Designing a minibinder against a Ceratobasidium DRBM domain-containing protein

The target is a DRBM domain-containing protein from Ceratobasidium sp. AG-Ba.

Target sequence: MEYKFKPFTNDLTAHAQLQEWANHYHVSLQWNDEPTQTNGITHWTTYPIIQGVSYPGFVGAGGVLKDARAVAAERIINCSSIL

Starting binder sequence: NLEKIKEIYKELKENARRTIENLKIILEYLKELLEIAERNGDEESEERIEKLIRDVYIALFEVKLAFQRMVQEMKKELSGEDREEFEEFIEELR

All structures and outcomes here are computed, so each verdict comes from a prediction and not from an assay.

Round 1 tries E62K+K64I+F67Y+Q68S, all in the binder's second helix, and the variant is predicted to bind worse than the starting design. Neither has a reliable placement on the target, so contacts cannot explain the difference. The starting design remains the best design so far.

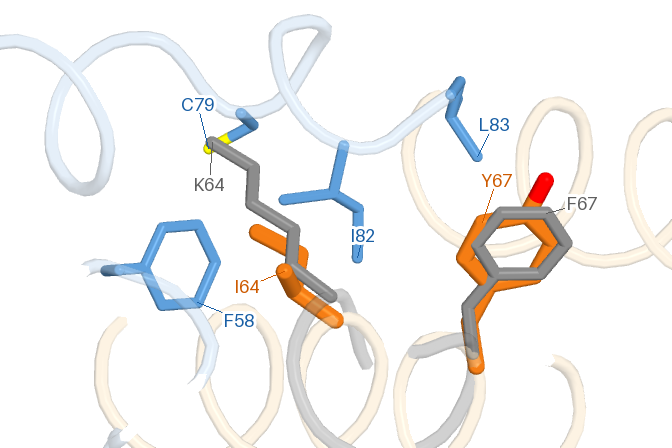
K64I and F67Y near target Phe58, Cys79, Ile82 and Leu83, with the old binder overlaid on the new pose, old side chains gray, new ones orange and target residues blue. Dashes in these pictures mark polar contacts in a single prediction; the text goes by what most predictions agree on, which may be fewer bonds.

Round 2 tries Y9F, which also scores below the starting design. The change removes a hydroxyl from the binder's first helix, but the binding mode is still uncertain and offers no explanation. Tyr9 stays.

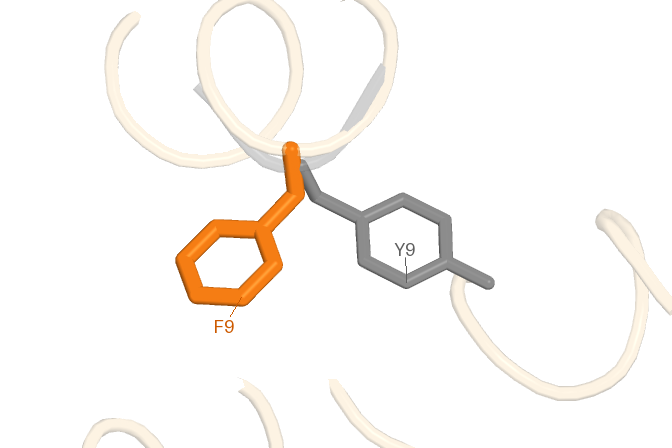
Y9F with the old binder overlaid on the new pose, and no target residue near enough to draw.

Round 3 tries K13Q, and computed binding goes up. The binder now takes a defined position, with Gln13 in its first helix just grazing target Leu83. A neutral side chain may sit more easily beside that leucine, though so light a contact hardly explains the gain. This becomes the best design so far.

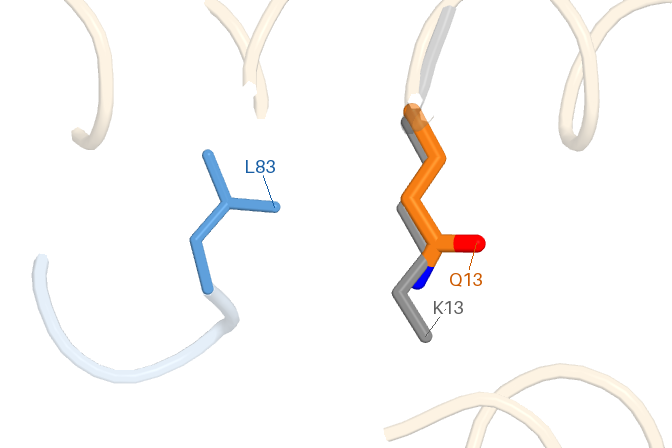
K13Q beside target Leu83, with the old binder overlaid on the new pose.

Round 4 tries K24S+E62A+L65A+Q68R, and the predicted effect is strongly negative. The binder no longer docks reliably. Its Leu65 had been nestled among target Tyr55, Phe58, Ile76, Cys79 and Ser80, and alanine is probably too small to fill that space. The variant also gives up binder Glu62's hydrogen bond to target Tyr55 and puts a charge where Gln68 met target Cys79 and Ile82, so the blame cannot be assigned. It is dropped.

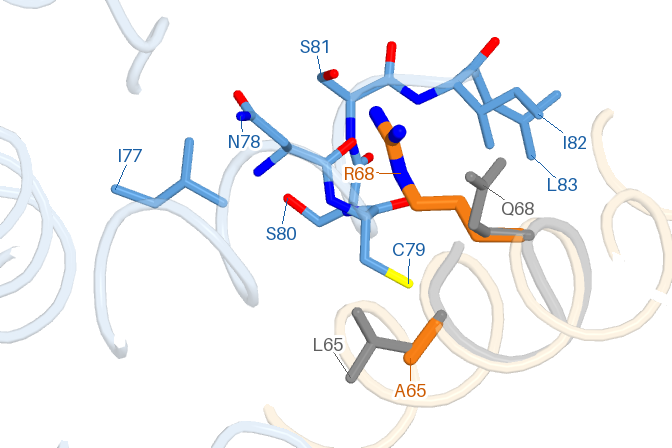
L65A and Q68R overlaid on the earlier pose, near target residues Ile77 through Leu83.

Round 5 tries E46A+K64R, which is predicted to bind much worse and is set aside. Binder Glu46 had no lasting contact with the target, while Lys64 lay against target Ser80 and Leu83. The variant has no dependable pose, and it is unclear which change unsettles it.

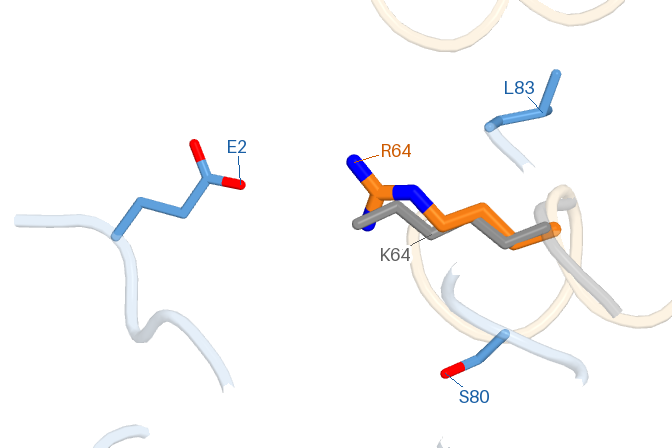
K64R with target Glu2, Ser80 and Leu83.

Round 6 tries R54Q+F67M, and the pair is expected to hurt. Binder Arg54 rested on target His26 and Val27, whereas Gln54 only brushes Tyr25 and His26. Met67 keeps the phenylalanine's partners, target Ile82 and Leu83, though a flexible chain may cover them less well than a ring. Neither change is kept.

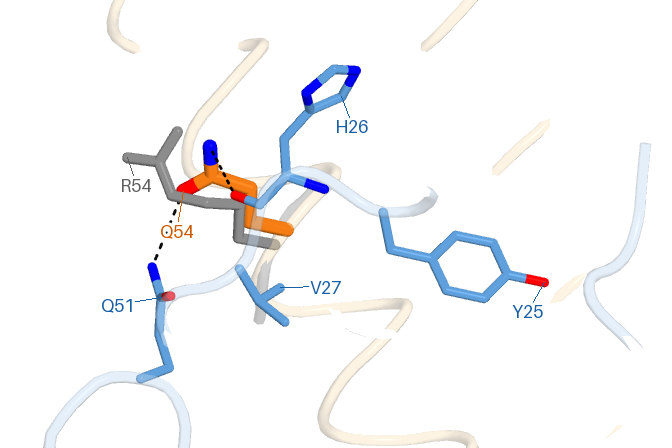
R54Q with target Tyr25, His26, Val27 and Gln51.

Round 7 tries V71E, and computed binding goes down. Valine in the binder's second helix packed against target Ile82, which glutamate hardly reaches. Binder Arg94 gains a contact with that isoleucine, but the likely lesson is that a carboxylate is a poor replacement for a nonpolar partner. Val71 stays.

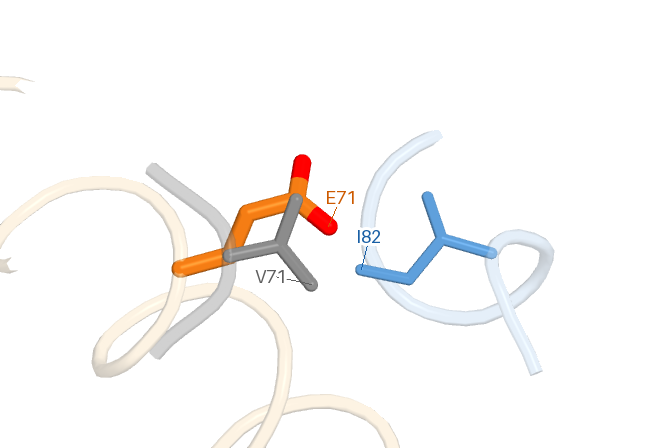
V71E beside target Ile82.

Round 8 tries Y9V+K64Y, which scores far below the best design so far and is discarded. Binder Tyr9 had no regular target partner, while Lys64 met target Ser80 and Leu83. A rigid ring may fit poorly where the lysine could bend, but with no trustworthy pose and both changes made together, that is only a guess.

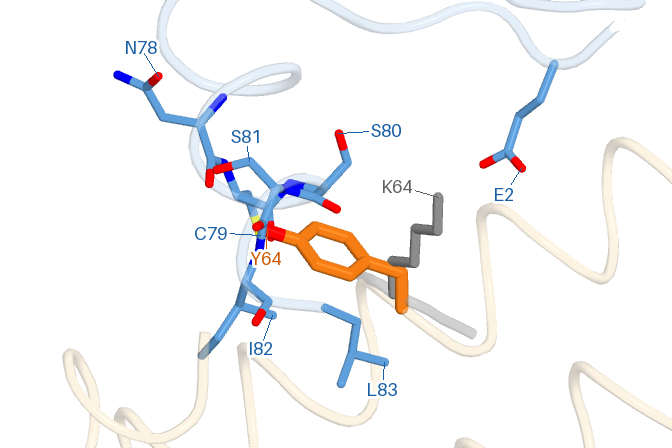
K64Y overlaid on the earlier pose, near target Glu2 and residues Asn78 through Leu83.

Round 9 tries R54D+Q68M, and the variant is predicted to bind better. Binder Asp54 lies on target Tyr25, where arginine had reached His26 and Val27. Met68 keeps the glutamine's contacts with target Cys79 and Ile82 and adds Phe58, a nonpolar group that plausibly suits methionine.

The whole binder shifts as well. Its Gln13 hydrogen bonds to the backbone of target Ile82, its Ala16 and Arg17 replace Ile20 against target Leu83, and its Phe61 leaves target Ile76 and Ser80. Neither change can be credited alone, and both enter the best design so far.

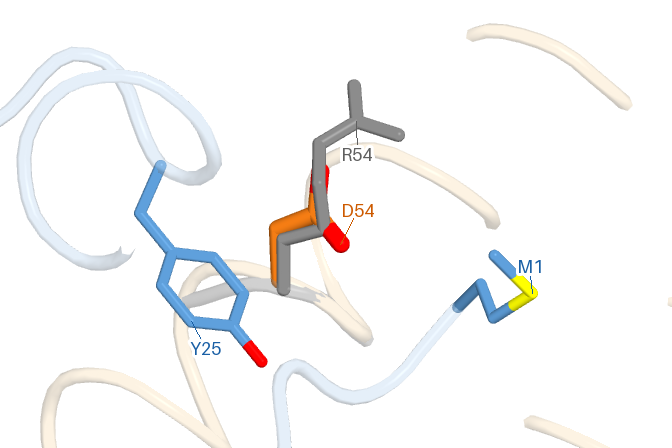
R54D near target Met1 and Tyr25, with the old binder overlaid on the new pose.

Round 10 tries Y9L+I58V, and the predicted effect is positive. Binder Val58 retains target Tyr25 and Val27 and also meets Trp21, perhaps because the smaller side chain lets the helix sit closer. Leu9 gives up a contact that Tyr9 was by now making with target Ile82. Elsewhere, binder Ile20 returns to target Leu83 and Leu93 reaches Ile82, while binder Gln72 and Arg94 lose hydrogen bonds to the target backbone. Both changes carry forward.

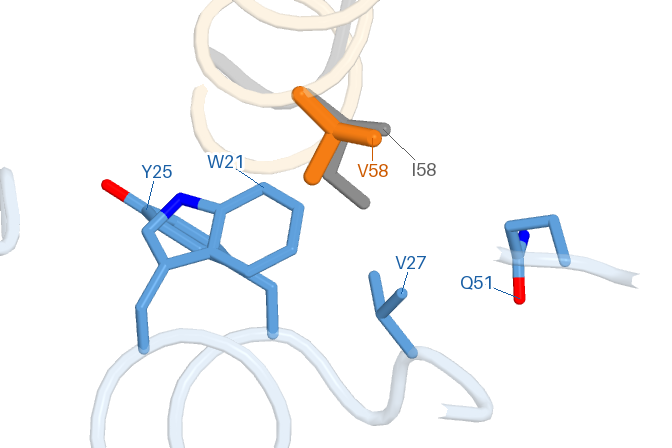
I58V with target Trp21, Tyr25, Val27 and Gln51.

Round 11 tries E62K, and computed binding is essentially unchanged. Binder Glu62 only skimmed target Gln51, whereas lysine packs against it and forms a hydrogen bond. Such a bond may gain little over hydrogen bonding to water, and even the reversal of charge seems not to matter. Glu62 stays.

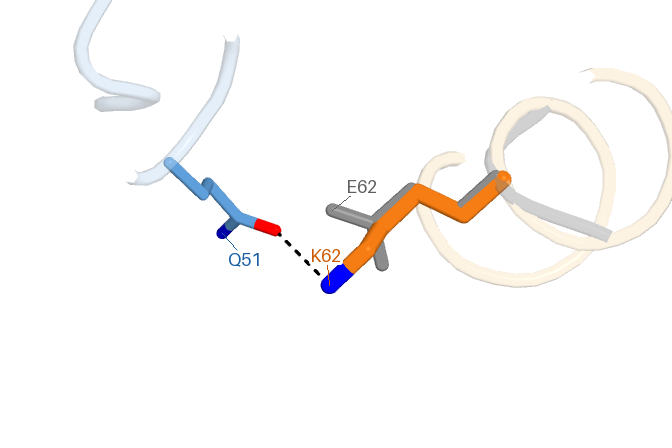
E62K beside target Gln51.

Round 12 tries Y57N+V58E+R69T, which is expected to hurt badly. Binder Tyr57 covered target Glu2 and Tyr25, and Val58 met Trp21, Tyr25 and Val27, but neither polar replacement holds a contact. The binder slides, and its Asp54, Phe61 and Leu65 lose target Tyr25, Phe5 and Ile76, respectively.

Binder Thr69 does hydrogen bond to target Tyr55, on which arginine had packed, and binder Lys24 forms a salt bridge with target Glu2. These apparently cannot make up for the lost nonpolar packing, and the variant is dropped.

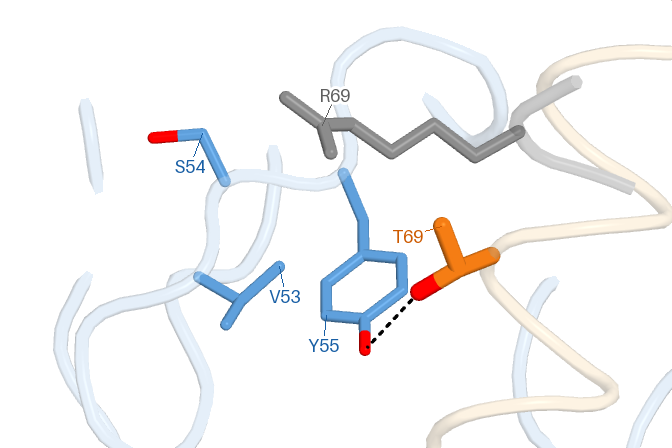
R69T with target Val53, Ser54 and Tyr55.

Round 13 tries E62Q+I90L+L93I and scores about level with the best design so far. Binder Gln62 hydrogen bonds to target Gln51, as lysine did, while both replacements in the third helix loosen their hold on target Ile82. Binder Gln72 gains contacts with target Gly57 and Phe58, and Phe61 loses target Phe5. These differences may cancel or may each be minor, and none of the changes is adopted.

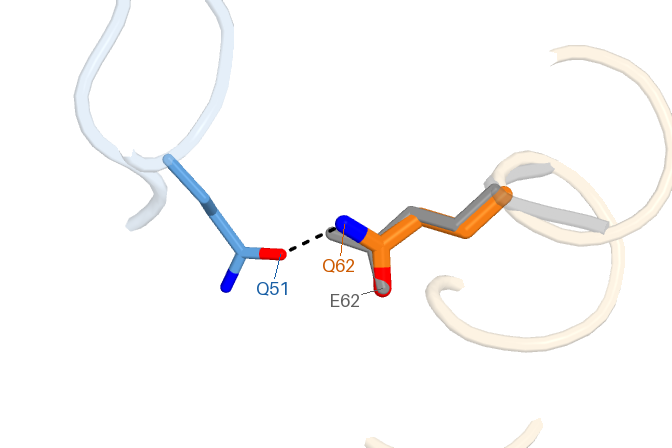
E62Q beside target Gln51.

Round 14 tries F61Y+E62F+R69Y, and computed binding falls sharply. No convincing pose remains. Binder Phe61 had packed against target Phe5 and Trp21, where an added hydroxyl could be hard to bury. New rings at binder positions 62 and 69, by target Gln51 and Tyr55, might also crowd the interface. These possibilities cannot be separated, and the variant is discarded.

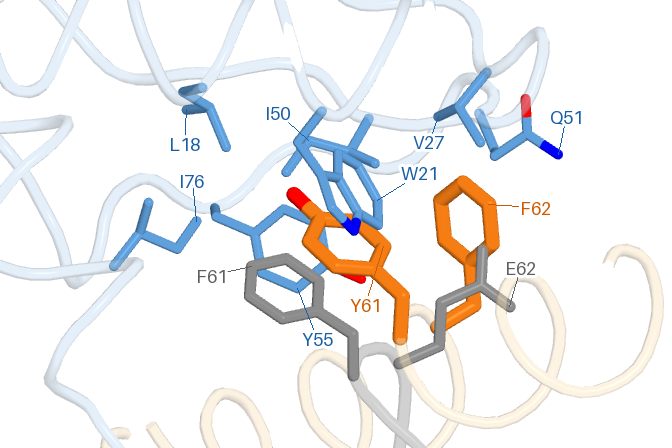
F61Y and E62F overlaid on the earlier pose, near target Leu18, Trp21, Val27, Ile50, Gln51, Tyr55 and Ile76.

Round 15 tries N1S+Q13K+D54N+V58I, and the predicted effect is negative. Binder position 1 stays clear of the target, Lys13 keeps the hydrogen bond to the backbone of target Ile82, and Asn54 still lies on target Tyr25. However, binder Ile58 loses target Trp21, and Arg17 loses a hydrogen bond to the Ile82 backbone. The result fits the earlier gains with Gln13 and Val58 without isolating either, and nothing is kept.

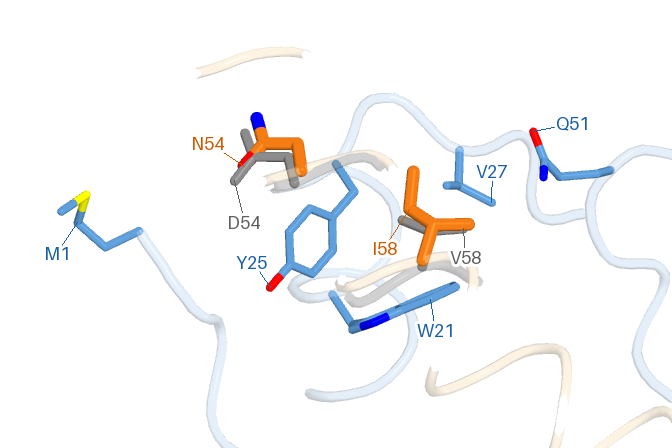
V58I and D54N with target Met1, Trp21, Tyr25, Val27 and Gln51.

Round 16 tries N1L+K64R+R69A, which scores above the best design so far and replaces it. Binder Arg64 keeps target Ser80, trades Leu83 for Ile82 and hydrogen bonds to the Ile82 backbone, a role that suits its guanidinium group. Ala69 still touches target Tyr55 despite its size, and Leu1 has no stable contact.

Binder Phe61 and Leu65 gain target Ser80 and Cys79, respectively. Binder Gln13 gains target Leu83 as Ala16 leaves it, and Gln13 and Arg17 no longer bond to the Ile82 backbone. K64R was also part of the large predicted loss in round 5, so its value may depend on the surrounding sequence and pose.

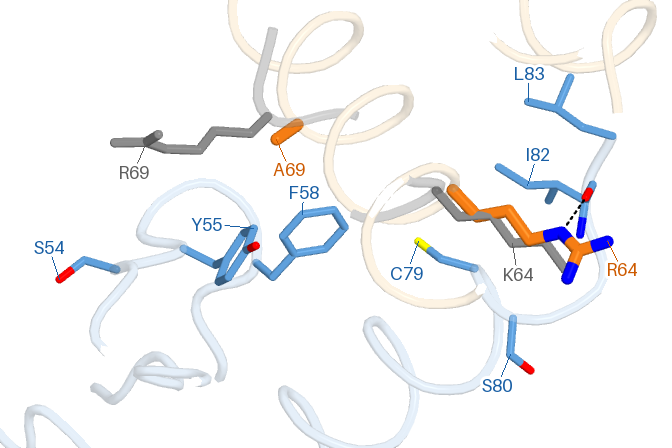
K64R and R69A with target Ser54, Tyr55, Phe58, Cys79, Ser80, Ile82 and Leu83.

Round 17 tries E47A+E62I+A66Q+R94N, and the set is expected to help. Binder Ala66 had no steady partner, but Gln66 both lies against target Tyr55 and hydrogen bonds to it, the most plausible source of the gain. Ile62 exchanges a hydrogen bond to target Gln51 for light contact with Ile50, Gln51 and Tyr55. Binder position 47 stays off the interface, and position 94 remains marginal near target Leu83. All of these changes join the best design so far.

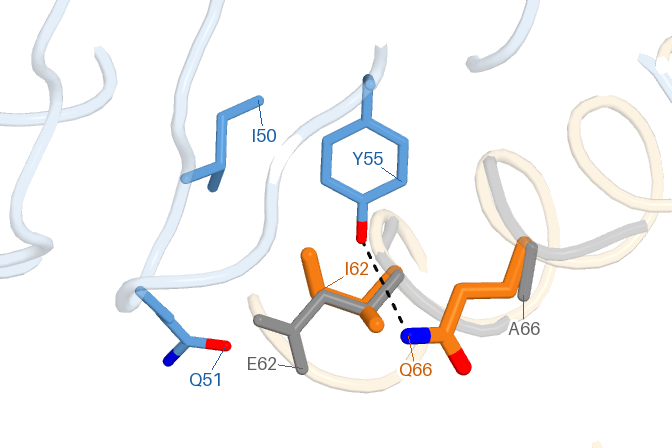
E62I and A66Q with target Ile50, Gln51 and Tyr55.

Round 18 tries R64F+Q66M+A69L, and the variant is predicted to bind far worse. Binder Phe64 touches target Phe58, Cys79, Ser80 and Leu83 but cannot make arginine's hydrogen bond to the Ile82 backbone. Met66 loses the bond to target Tyr55, and both it and the bulkier Leu69 only graze that ring. Binder Gln13 and Arg17 also leave target Leu83, and Leu65 leaves Ile76. Added nonpolar bulk seems a poor trade for well-placed hydrogen bonds, and it is not kept.

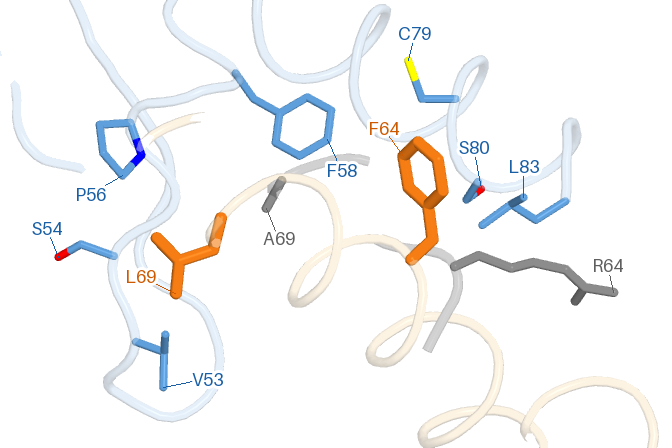
R64F and A69L with target Val53, Ser54, Pro56, Phe58, Cys79, Ser80 and Leu83.

Round 19 tries R17M+I20D+Y57E+L65V, and computed binding drops steeply. Binder Arg17 and Ile20 both rested on target Leu83, which Met17 scarcely reaches and Asp20 abandons. Glu57 hydrogen bonds to target Tyr25 but brings its negative charge close to target Glu2. The shorter Val65 trades target Cys79 for Ser80, while binder Phe61 loses target Ile76 and Arg64 moves its backbone bond from target Ile82 to Ser80. Charge repulsion and thinner packing could both contribute, and the variant is dropped.

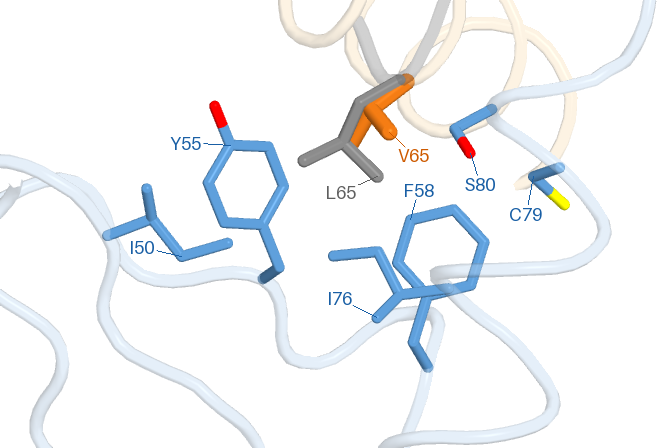
L65V with target Ile50, Tyr55, Phe58, Ile76, Cys79 and Ser80.

The best design overall comes from round 17. It has a confidently modelled interface and is predicted to bind far better than the start, from which it differs by N1L+Y9L+K13Q+E47A+R54D+I58V+E62I+K64R+A66Q+Q68M+R69A+R94N.

Final binder sequence: LLEKIKEILKELQENARRTIENLKIILEYLKELLEIAERNGDEESEARIEKLIDDVYVALFIVRLQFMAMVQEMKKELSGEDREEFEEFIEELN

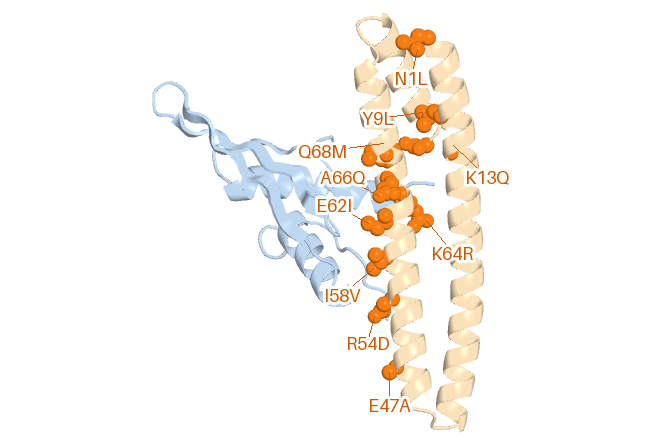
The final complex, with the target pale blue, the binder pale orange and side chains that differ from the start shown as orange spheres.

The predictions favor a binder whose second helix lays nonpolar side chains across this target. At the center, binder Phe61 meets target Phe5, Trp21, Ile76 and Ser80, Leu65 fits among Tyr55, Phe58, Ile76 and Cys79, and Met68 covers Phe58, Cys79 and Ile82. Around target Tyr25, they favor aspartate at binder position 54, an aromatic ring at 57 and a compact nonpolar residue at 58. Target Leu83 is covered by binder Phe67 and, from the first helix, by Gln13, Arg17 and Ile20.

Polar groups appear most useful where they both pack and hydrogen bond, as binder Arg64 does at target Ile82 and Gln66 at target Tyr55, with a small Ala69 alongside. A hydrogen bond from binder position 62 to target Gln51 brings no clear predicted gain.

The predictions disfavor acidic residues at binder positions 20, 57, 58 and 71, a smaller side chain at 65, a hydroxyl on Phe61, aromatic rings at 64 and bulky nonpolar or aromatic residues at 69. Of these, only V71E is tried alone, and the other warnings are inferred from combined changes.